Engineer: The target is an acylphosphatase from Planctomycetota, possibly a single domain of it: MGESVFHPFATRQAQPYAGSDMERRQVTFQGSVQGVGFRATARTIARGHPVTGWVRNQPDRSVLLEVQGEKSAVDAYLADLRTEMGRLVRAEHAIPSRIDPDEAGFEIRY

The starting design is an 81-residue minibinder: MSEEEREFREKGIKRFNQFKKEFLERGDKNITEAEVRRSYRIHVEATREDDDYTEEQKRFMIEGMRELLEFKLREVRRRQQ

Predicted starting complex, target first:
């Protein structure tokens, strides 16, 4: 039986640390999206995902959301939100946004 | 009951009835009981923490969500037969 060697070298491979491969998306939701608990639901869902950001009602009756994290986490968060609120959404538009490295949590803005 | 409170309740009842109608119309056989229960938990938690509503409004909304849960579970079970 051969000996087990070199496993320590495999663990030298860097694990991604917070901020590595981070992205931020600004997403505008249009539809019957205000006054229906959209912002509170977006915040509640965010707790189950490794993301930060915020969500706000806009004067034009849309909802603006910014969310940041690793790409897979942002994708999973937005898929979850679509599952719960997507029937109220007529259109969803996303653009890249600037990373906020000091952001913690997910909040409702007014 | 105040006029404001009555209007809130009437709007809520209409919304819950609309959700029931939409769920029946979809006829989605792939939705599971677990998914329906997860959705219920998310919306109840969100409502409890929503500073836009009074405690009385939250109680009303959560009661309606429980009734909607029961309705959806019955329909999911029917579709699996």
């Amino acid at each position: 039986m051969g000996e087990s060697v070199f496993h320590p070298f495999a663990t030298r491979q860097a694990q991604p640390y917070a901020g590595s491969d981070m992205e931020r998306r600004q997403v505008t939701f249009q539809g019957s999206v205000q006054g229906v608990g959209f912002r509170a639901t977006a915040r509640t869902i965010a707790r189950g995902h490794p993301v930060t950001g915020w969500v706000r009602n806009q004067p034009d009756r849309s909802v603006l959301l910014e969310v940041q994290g690793e790409k897979s986490a942002v994708d999973a968060y937005l898929a979850d939100l679509r599952t719960e609120m997507g029937r109220l959404v007529r259109a969803e538009h996303a653009i890249p946004s600037r990373i906020d490295p000091d952001e913690a949590g997910f909040e409702i803005r007014y | 009951m105040s006029e404001e409170e009555r209007e809130f309740r009437e709007k809520g009842i209409k919304r819950f009835n609309q959700f029931k109608k939409e769920f029946l119309e979809r006829g989605d056989k792939n939705i599971t009981e677990a998914e329906v229960r997860r959705s219920y938990r998310i919306h109840v938690e969100a409502t409890r923490e929503d500073d836009d509503y009074t405690e009385e409004q939250k109680r009303f909304m959560i009661e309606g969500m429980r009734e909607l849960l029961e309705f959806k579970l019955r329909e999911v079970r029917r579709r699996q037969q």

Where do they meet?

Analyst: Mostly on the target's helices, from Arg39 to Arg47 and Asp80 to Leu88, beside its Gly35–Gly37 loop. The binder's second helix supplies most contacts, helped by its first helix and a loop. All structures and binding effects here are computed from modelled interfaces, not measured.

Engineer: Is Arg9→Ile/Phe19→Ala/Glu45→Ile a favourable change to the binder?

Analyst: Yes, it is predicted to be favourable, and becomes the working design. Ile45, in the second helix, still packs against target Thr44 but gives up glutamate's salt bridge to target Arg47. First-helix positions 9 and 19 have no stable contact before or after, while binder Arg15 gains a hydrogen bond to the target's Val36 backbone. No single edit can take the credit.

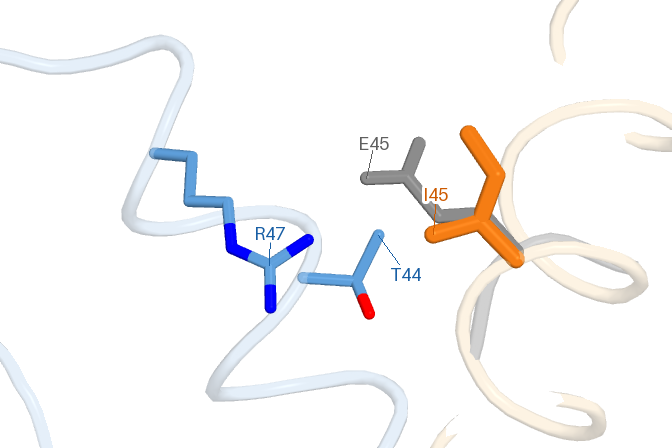
Glu45→Ile beside target Thr44 and Arg47, with the old side chain gray, the new one orange and target residues blue. The close-ups each come from a single predicted structure, whose polar contacts are dashed; the description keeps to bonds found in a majority of the models.

Engineer: Does Glu22→Asp/Arg38→Tyr improve on the working design?

Analyst: No, predicted binding is on a par, so neither edit is kept. Asp22, in the first helix, preserves a salt bridge to target Arg87. In the second, Tyr38 replaces a salt bridge to target Asp80 with a hydrogen bond and packing, which may be a fair exchange.

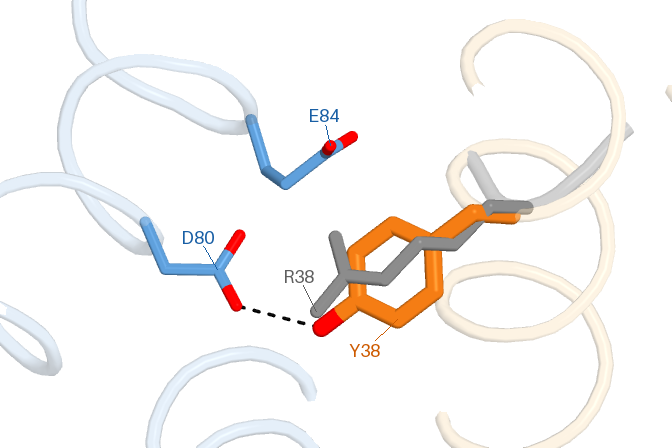
Arg38→Tyr with target Asp80 and Glu84.

Engineer: Does Arg26→Asp/Ile45→Leu/Glu49→Arg undermine the working design?

Analyst: Yes, severely in the prediction, and it is dropped. The variant has no reliable placement, so its contacts are unknown. Previously, Arg26 sat near target Arg87, Ile45 rested on target Thr44, and second-helix Glu49 formed a salt bridge with target Arg47. Reversing that last charge could cause repulsion.

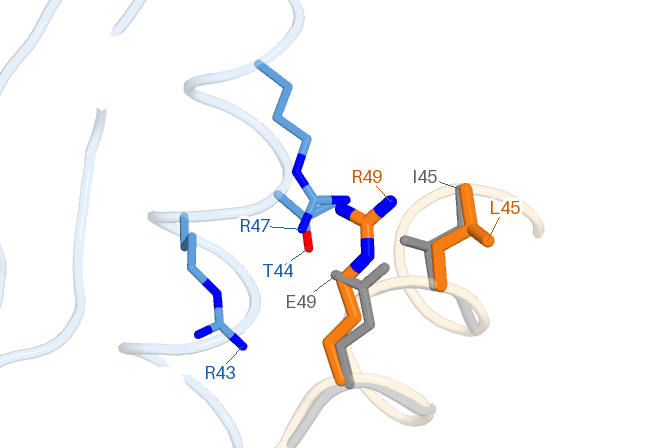
Glu49→Arg/Ile45→Leu laid onto the earlier pose, with target Arg43, Thr44 and Arg47.

Engineer: Does Arg15→Asn/Glu49→Ile/Tyr53→Leu leave binding unchanged?

Analyst: No, predicted binding falls sharply, and we discard it. First-helix Asn15 loses arginine's hold on target Val36. Ile49 packs against target Ala40 but forfeits the Arg47 salt bridge and a backbone hydrogen bond to target Arg43. Loop residue Leu53 loses tyrosine's faint contact with target Gly35–Gly37. The lost polar bonds are plausible causes.

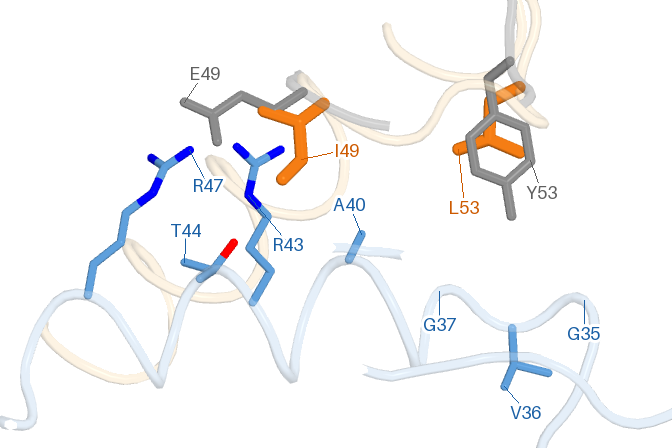
Glu49→Ile/Tyr53→Leu with the target's Gly35–Gly37 loop, Ala40, Arg43 and Arg47.

Engineer: Is Arg38→Leu/Ile42→Leu favourable?

Analyst: No, it is predicted to be strongly unfavourable and is set aside. Leu42, in the second helix, packs against target Ile45 and Glu84 as isoleucine does, but Leu38 loses target Asp80. Unlike arginine or tyrosine, leucine's side chain cannot donate a hydrogen bond, which may explain the drop.

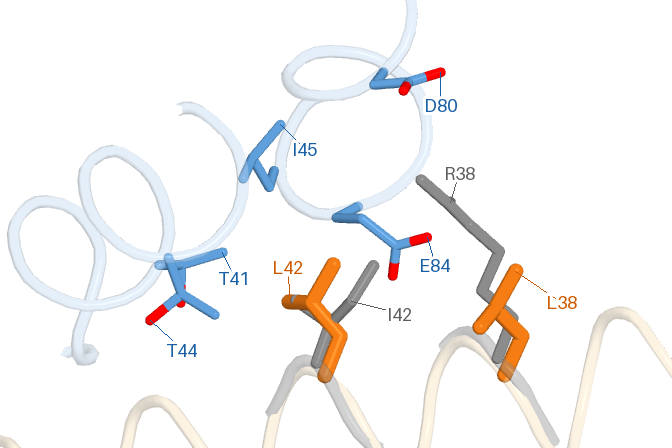
Ile42→Leu/Arg38→Leu with target Ile45, Asp80 and Glu84.

Engineer: Does the Asp50→Asn/Tyr53→Trp version bind better?

Analyst: Yes, predicted binding improves, and this becomes the working design. Both edits lie in the loop after the second helix. Asn50 keeps the packing against target Ala40, while Trp53 lies against target Val36 and Gly37, which tyrosine only grazes. Binder His43 also gains packing against target Glu84. The broader ring probably covers the target's loop better, though removing aspartate's charge may contribute.

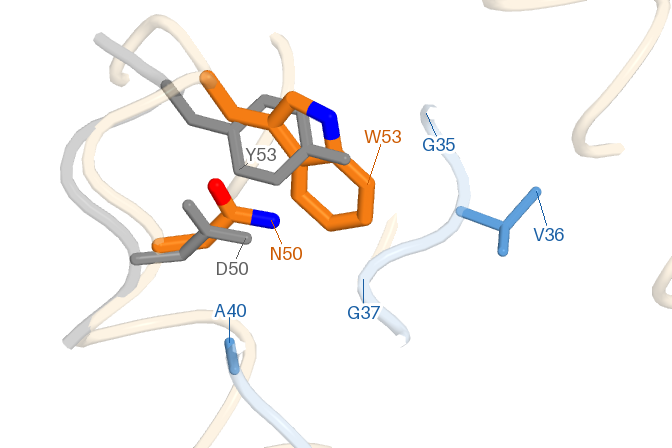
Tyr53→Trp/Asp50→Asn with target Gly35, Val36, Gly37 and Ala40.

Engineer: Does Arg26→Lys/Lys29→Pro/Glu75→Val undermine that design?

Analyst: No, it keeps pace in the prediction, so the working design stands. Lys26, in the first helix, loses arginine's close approach to the similarly charged target Arg87, without evident benefit. Loop position 29 and third-helix position 75 have no lasting target contact either way.

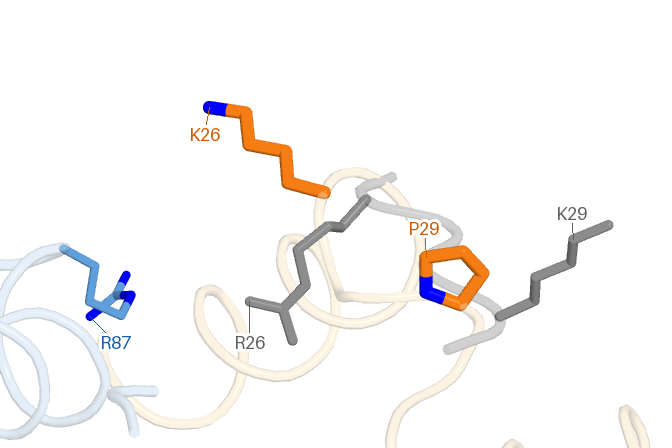
Arg26→Lys/Lys29→Pro with target Arg87.

Engineer: Does Arg15→Phe/Asp52→Ile leave binding unchanged?

Analyst: No, modelled binding drops steeply, and we drop the pair. Phe15 packs against target Leu88 but cannot hydrogen-bond to the Val36 backbone. In the binder's loop, Ile52 only brushes target Arg39, aspartate's salt-bridge partner. New contacts between binder Asp51 and target Tyr110 apparently fail to compensate.

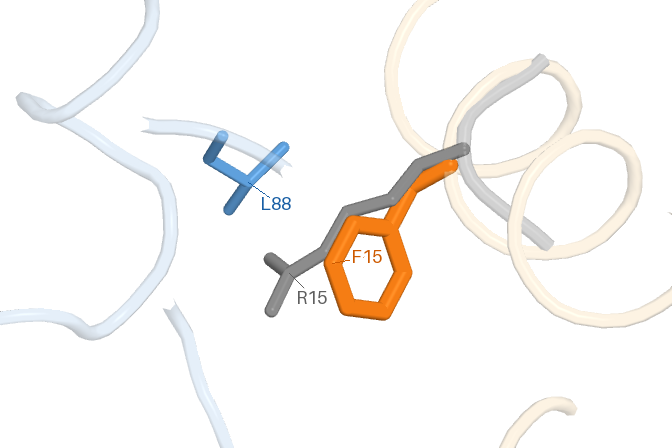
Arg15→Phe beside target Leu88, with the old binder laid onto the new pose.

Engineer: Is Lys29→Pro/Gln80→Arg favourable?

Analyst: It is predicted to be neutral and is not adopted. Neither the loop position nor third-helix position 80 engages the target, before or after.

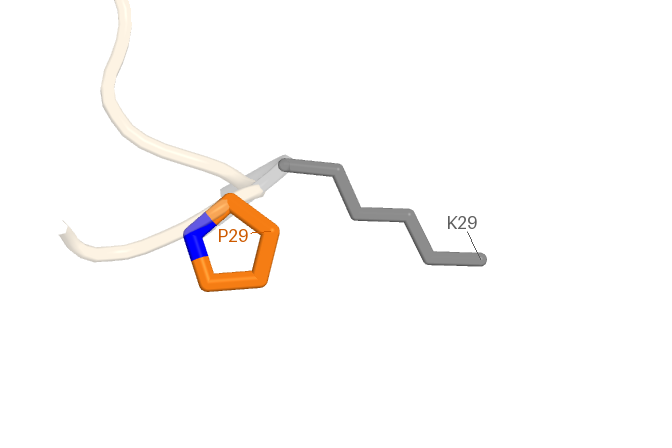
Lys29→Pro, with no target residue close enough to draw.

Engineer: Does Ile42→Tyr/His43→Ile improve binding?

Analyst: No, predicted binding declines greatly, so we reject it. Tyr42 still packs against target Ile45 and Glu84. Next to it, Ile43 loses histidine's hydrogen bond and packing with Glu84, merely skimming that residue and target Thr41. Leaving the carboxylate short of a partner may be costly, as may tyrosine's bulk.

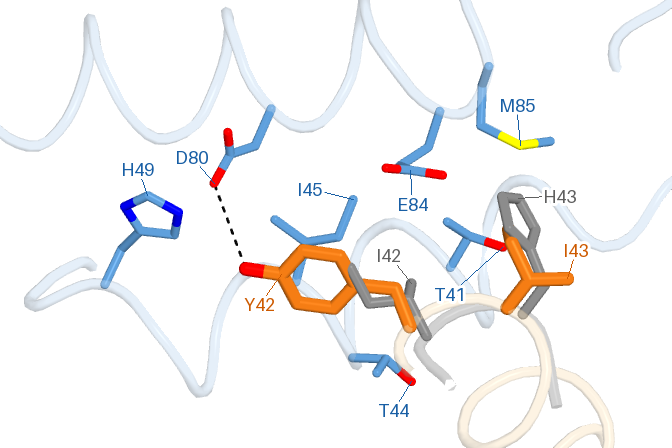
Ile42→Tyr/His43→Ile with target Thr41, Ile45 and Glu84.

Engineer: Does Lys14→Ala/Arg78→Lys undermine the working design?

Analyst: No, it is expected to keep pace, and the working design stays. These positions, in the first and third helices, have no persistent target contact with either side chain.

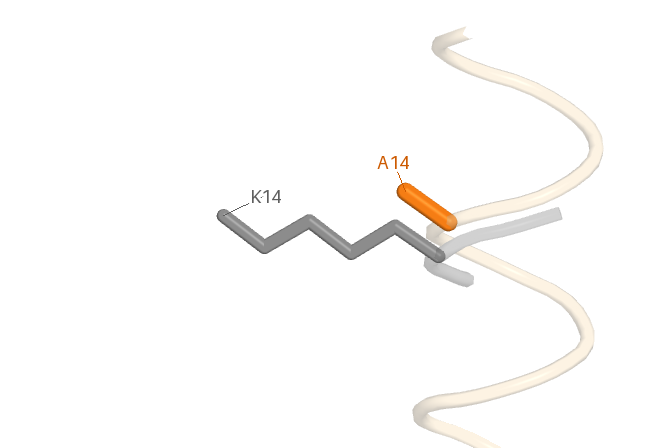
Lys14→Ala, with no target residue near enough to show.

Engineer: Does Lys14→Ala/Arg26→Lys leave binding unchanged?

Analyst: Yes, essentially unchanged in the model, so neither carries forward. Position 14 stays out of contact, and Lys26 again loses the approach to target Arg87, suggesting that this like-charge pairing costs little.

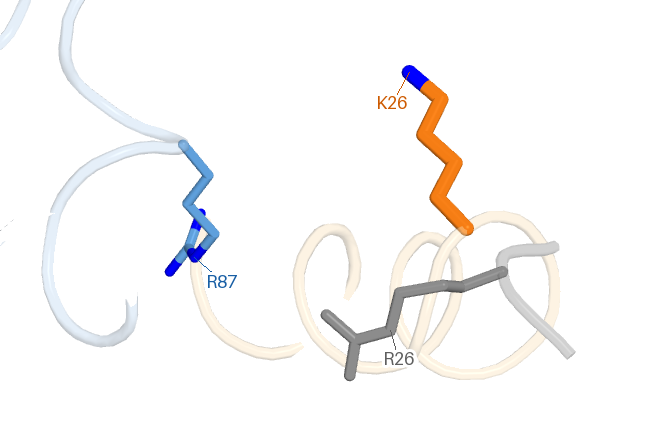
Arg26→Lys with target Arg87.

Engineer: Is Arg15→Lys/Asp52→Leu favourable?

Analyst: No, the prediction is much worse, and it is discarded. Lys15 retains the charge but loses the hydrogen bond to the target's Val36 backbone, so arginine's reach and geometry may matter. Leu52 trades the salt bridge with target Arg39 for packing against target Tyr110. Either loss could be responsible.

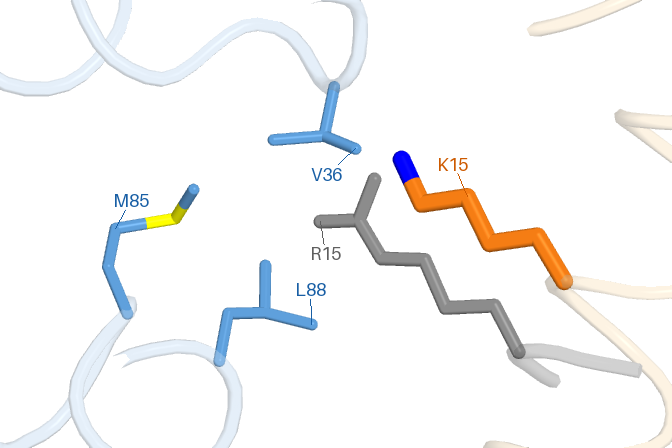
Arg15→Lys with target Val36, Met85 and Leu88.

Engineer: Does Lys11→Pro/Lys29→Pro/Arg78→Lys improve binding?

Analyst: No, computed binding is on a par, and the working design remains. None of these positions holds the target, before or after. Binder Arg15 loses its hydrogen bond to target Val36, perhaps because Pro11 disturbs the first helix, so that bond alone may not explain arginine's apparent value.

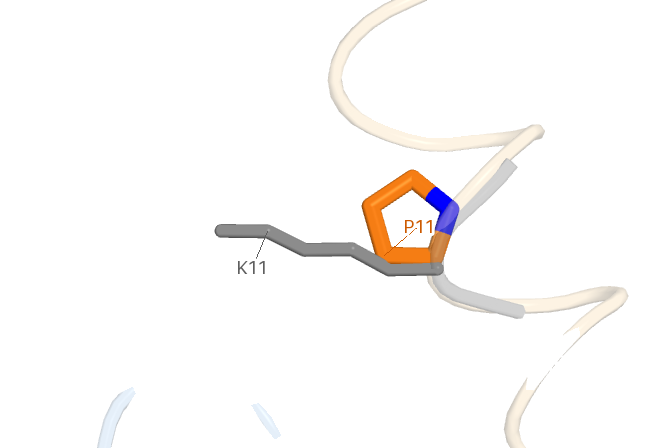
Lys11→Pro, with no target residue close enough to draw.

Engineer: Does Arg15→Gln/Ser39→Thr/Asp52→Glu undermine the working design?

Analyst: Yes, predicted binding is weaker, and we leave it behind. Gln15 scarcely reaches target Val36. Second-helix Thr39 keeps serine's hydrogen bond to target Glu84 and adds packing, while Glu52 preserves the salt bridge to target Arg39. That bridge may be why the decline is milder than in the other steps replacing Arg15.

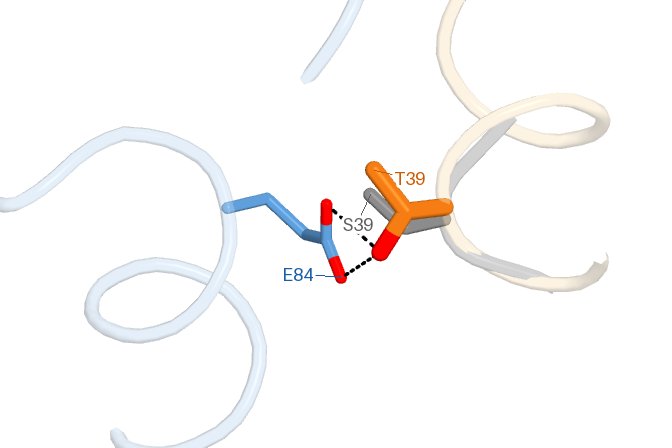
Ser39→Thr with target Glu84.

Engineer: Does Ile45→Glu/Ile62→Leu leave binding unchanged?

Analyst: Yes, the prediction is about level, so neither is kept. Glu45 regains its salt bridge to target Arg47 and still packs against target Thr44, while third-helix position 62 stays out of contact. This casts doubt on Ile45 as the source of the first step's gain.

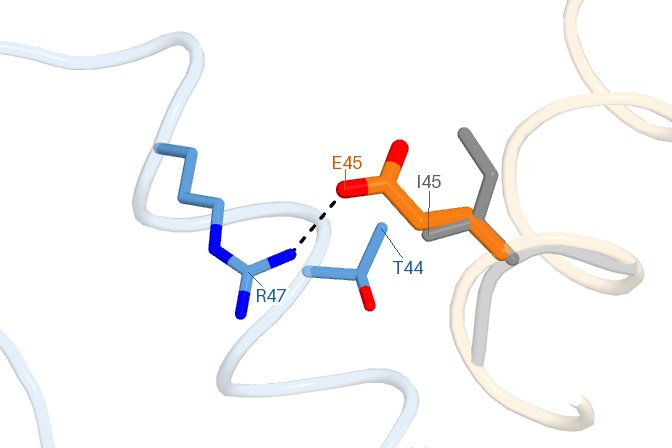
Ile45→Glu with target Thr44 and Arg47.

Engineer: Is Arg26→Glu/Ala46→Val favourable?

Analyst: No, it is predicted to be highly unfavourable and is dropped. The model cannot place this variant with confidence. Second-helix Ala46 nestles against target Ala40 and Thr41, where valine may be too bulky. Glu26 might be expected to suit target Arg87, yet both variants with an acid there lack a dependable pose, so it remains a suspect.

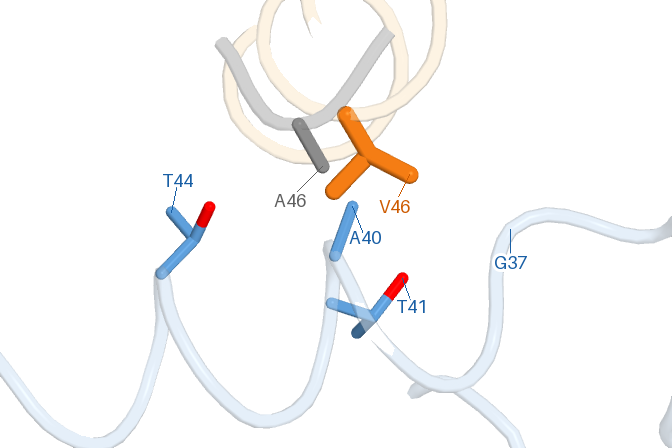
Ala46→Val with target Gly37, Ala40, Thr41 and Thr44.

Engineer: Which design is best overall?

Analyst: The one carrying Arg9→Ile/Phe19→Ala/Glu45→Ile and Asp50→Asn/Tyr53→Trp, which has a confidently modelled interface and better predicted binding than the start: MSEEEREFIEKGIKRFNQAKKEFLERGDKNITEAEVRRSYRIHVIATRENDDWTEEQKRFMIEGMRELLEFKLREVRRRQQ

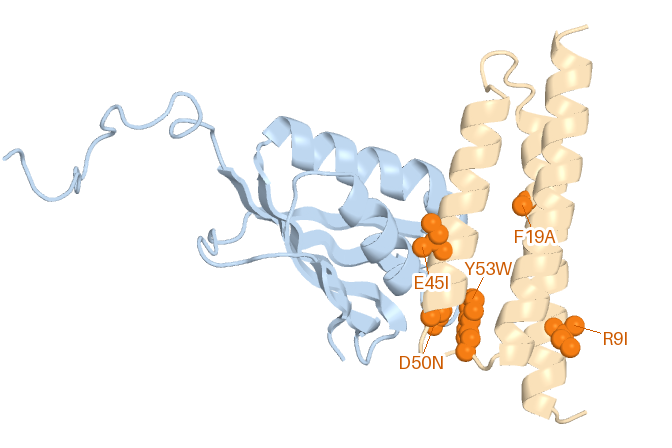
The final complex, target pale blue and binder pale orange, with side chains that differ from the start as orange spheres.

Engineer: What does this target want from a binder?

Analyst: The predictions favour polar partners for its charged residues: acids at binder positions 22, 49 and 52 for target Arg87, Arg47 and Arg39, and hydrogen-bond donors at 38, 39 and 43 for target Asp80 and Glu84. Between these, they favour binder Ile42 against target Ile45, a small Ala46 against target Ala40 and Thr41, and either isoleucine or glutamate over target Thr44. At the target's loop, they favour binder Arg15 and Trp53, with Asn50 alongside.

Because the edits come in groups, each preference is an inference. The predictions argue against replacing binder Arg15 or swapping those polar partners for aliphatic side chains, and advise caution with bulk at 46 or an acid at 26.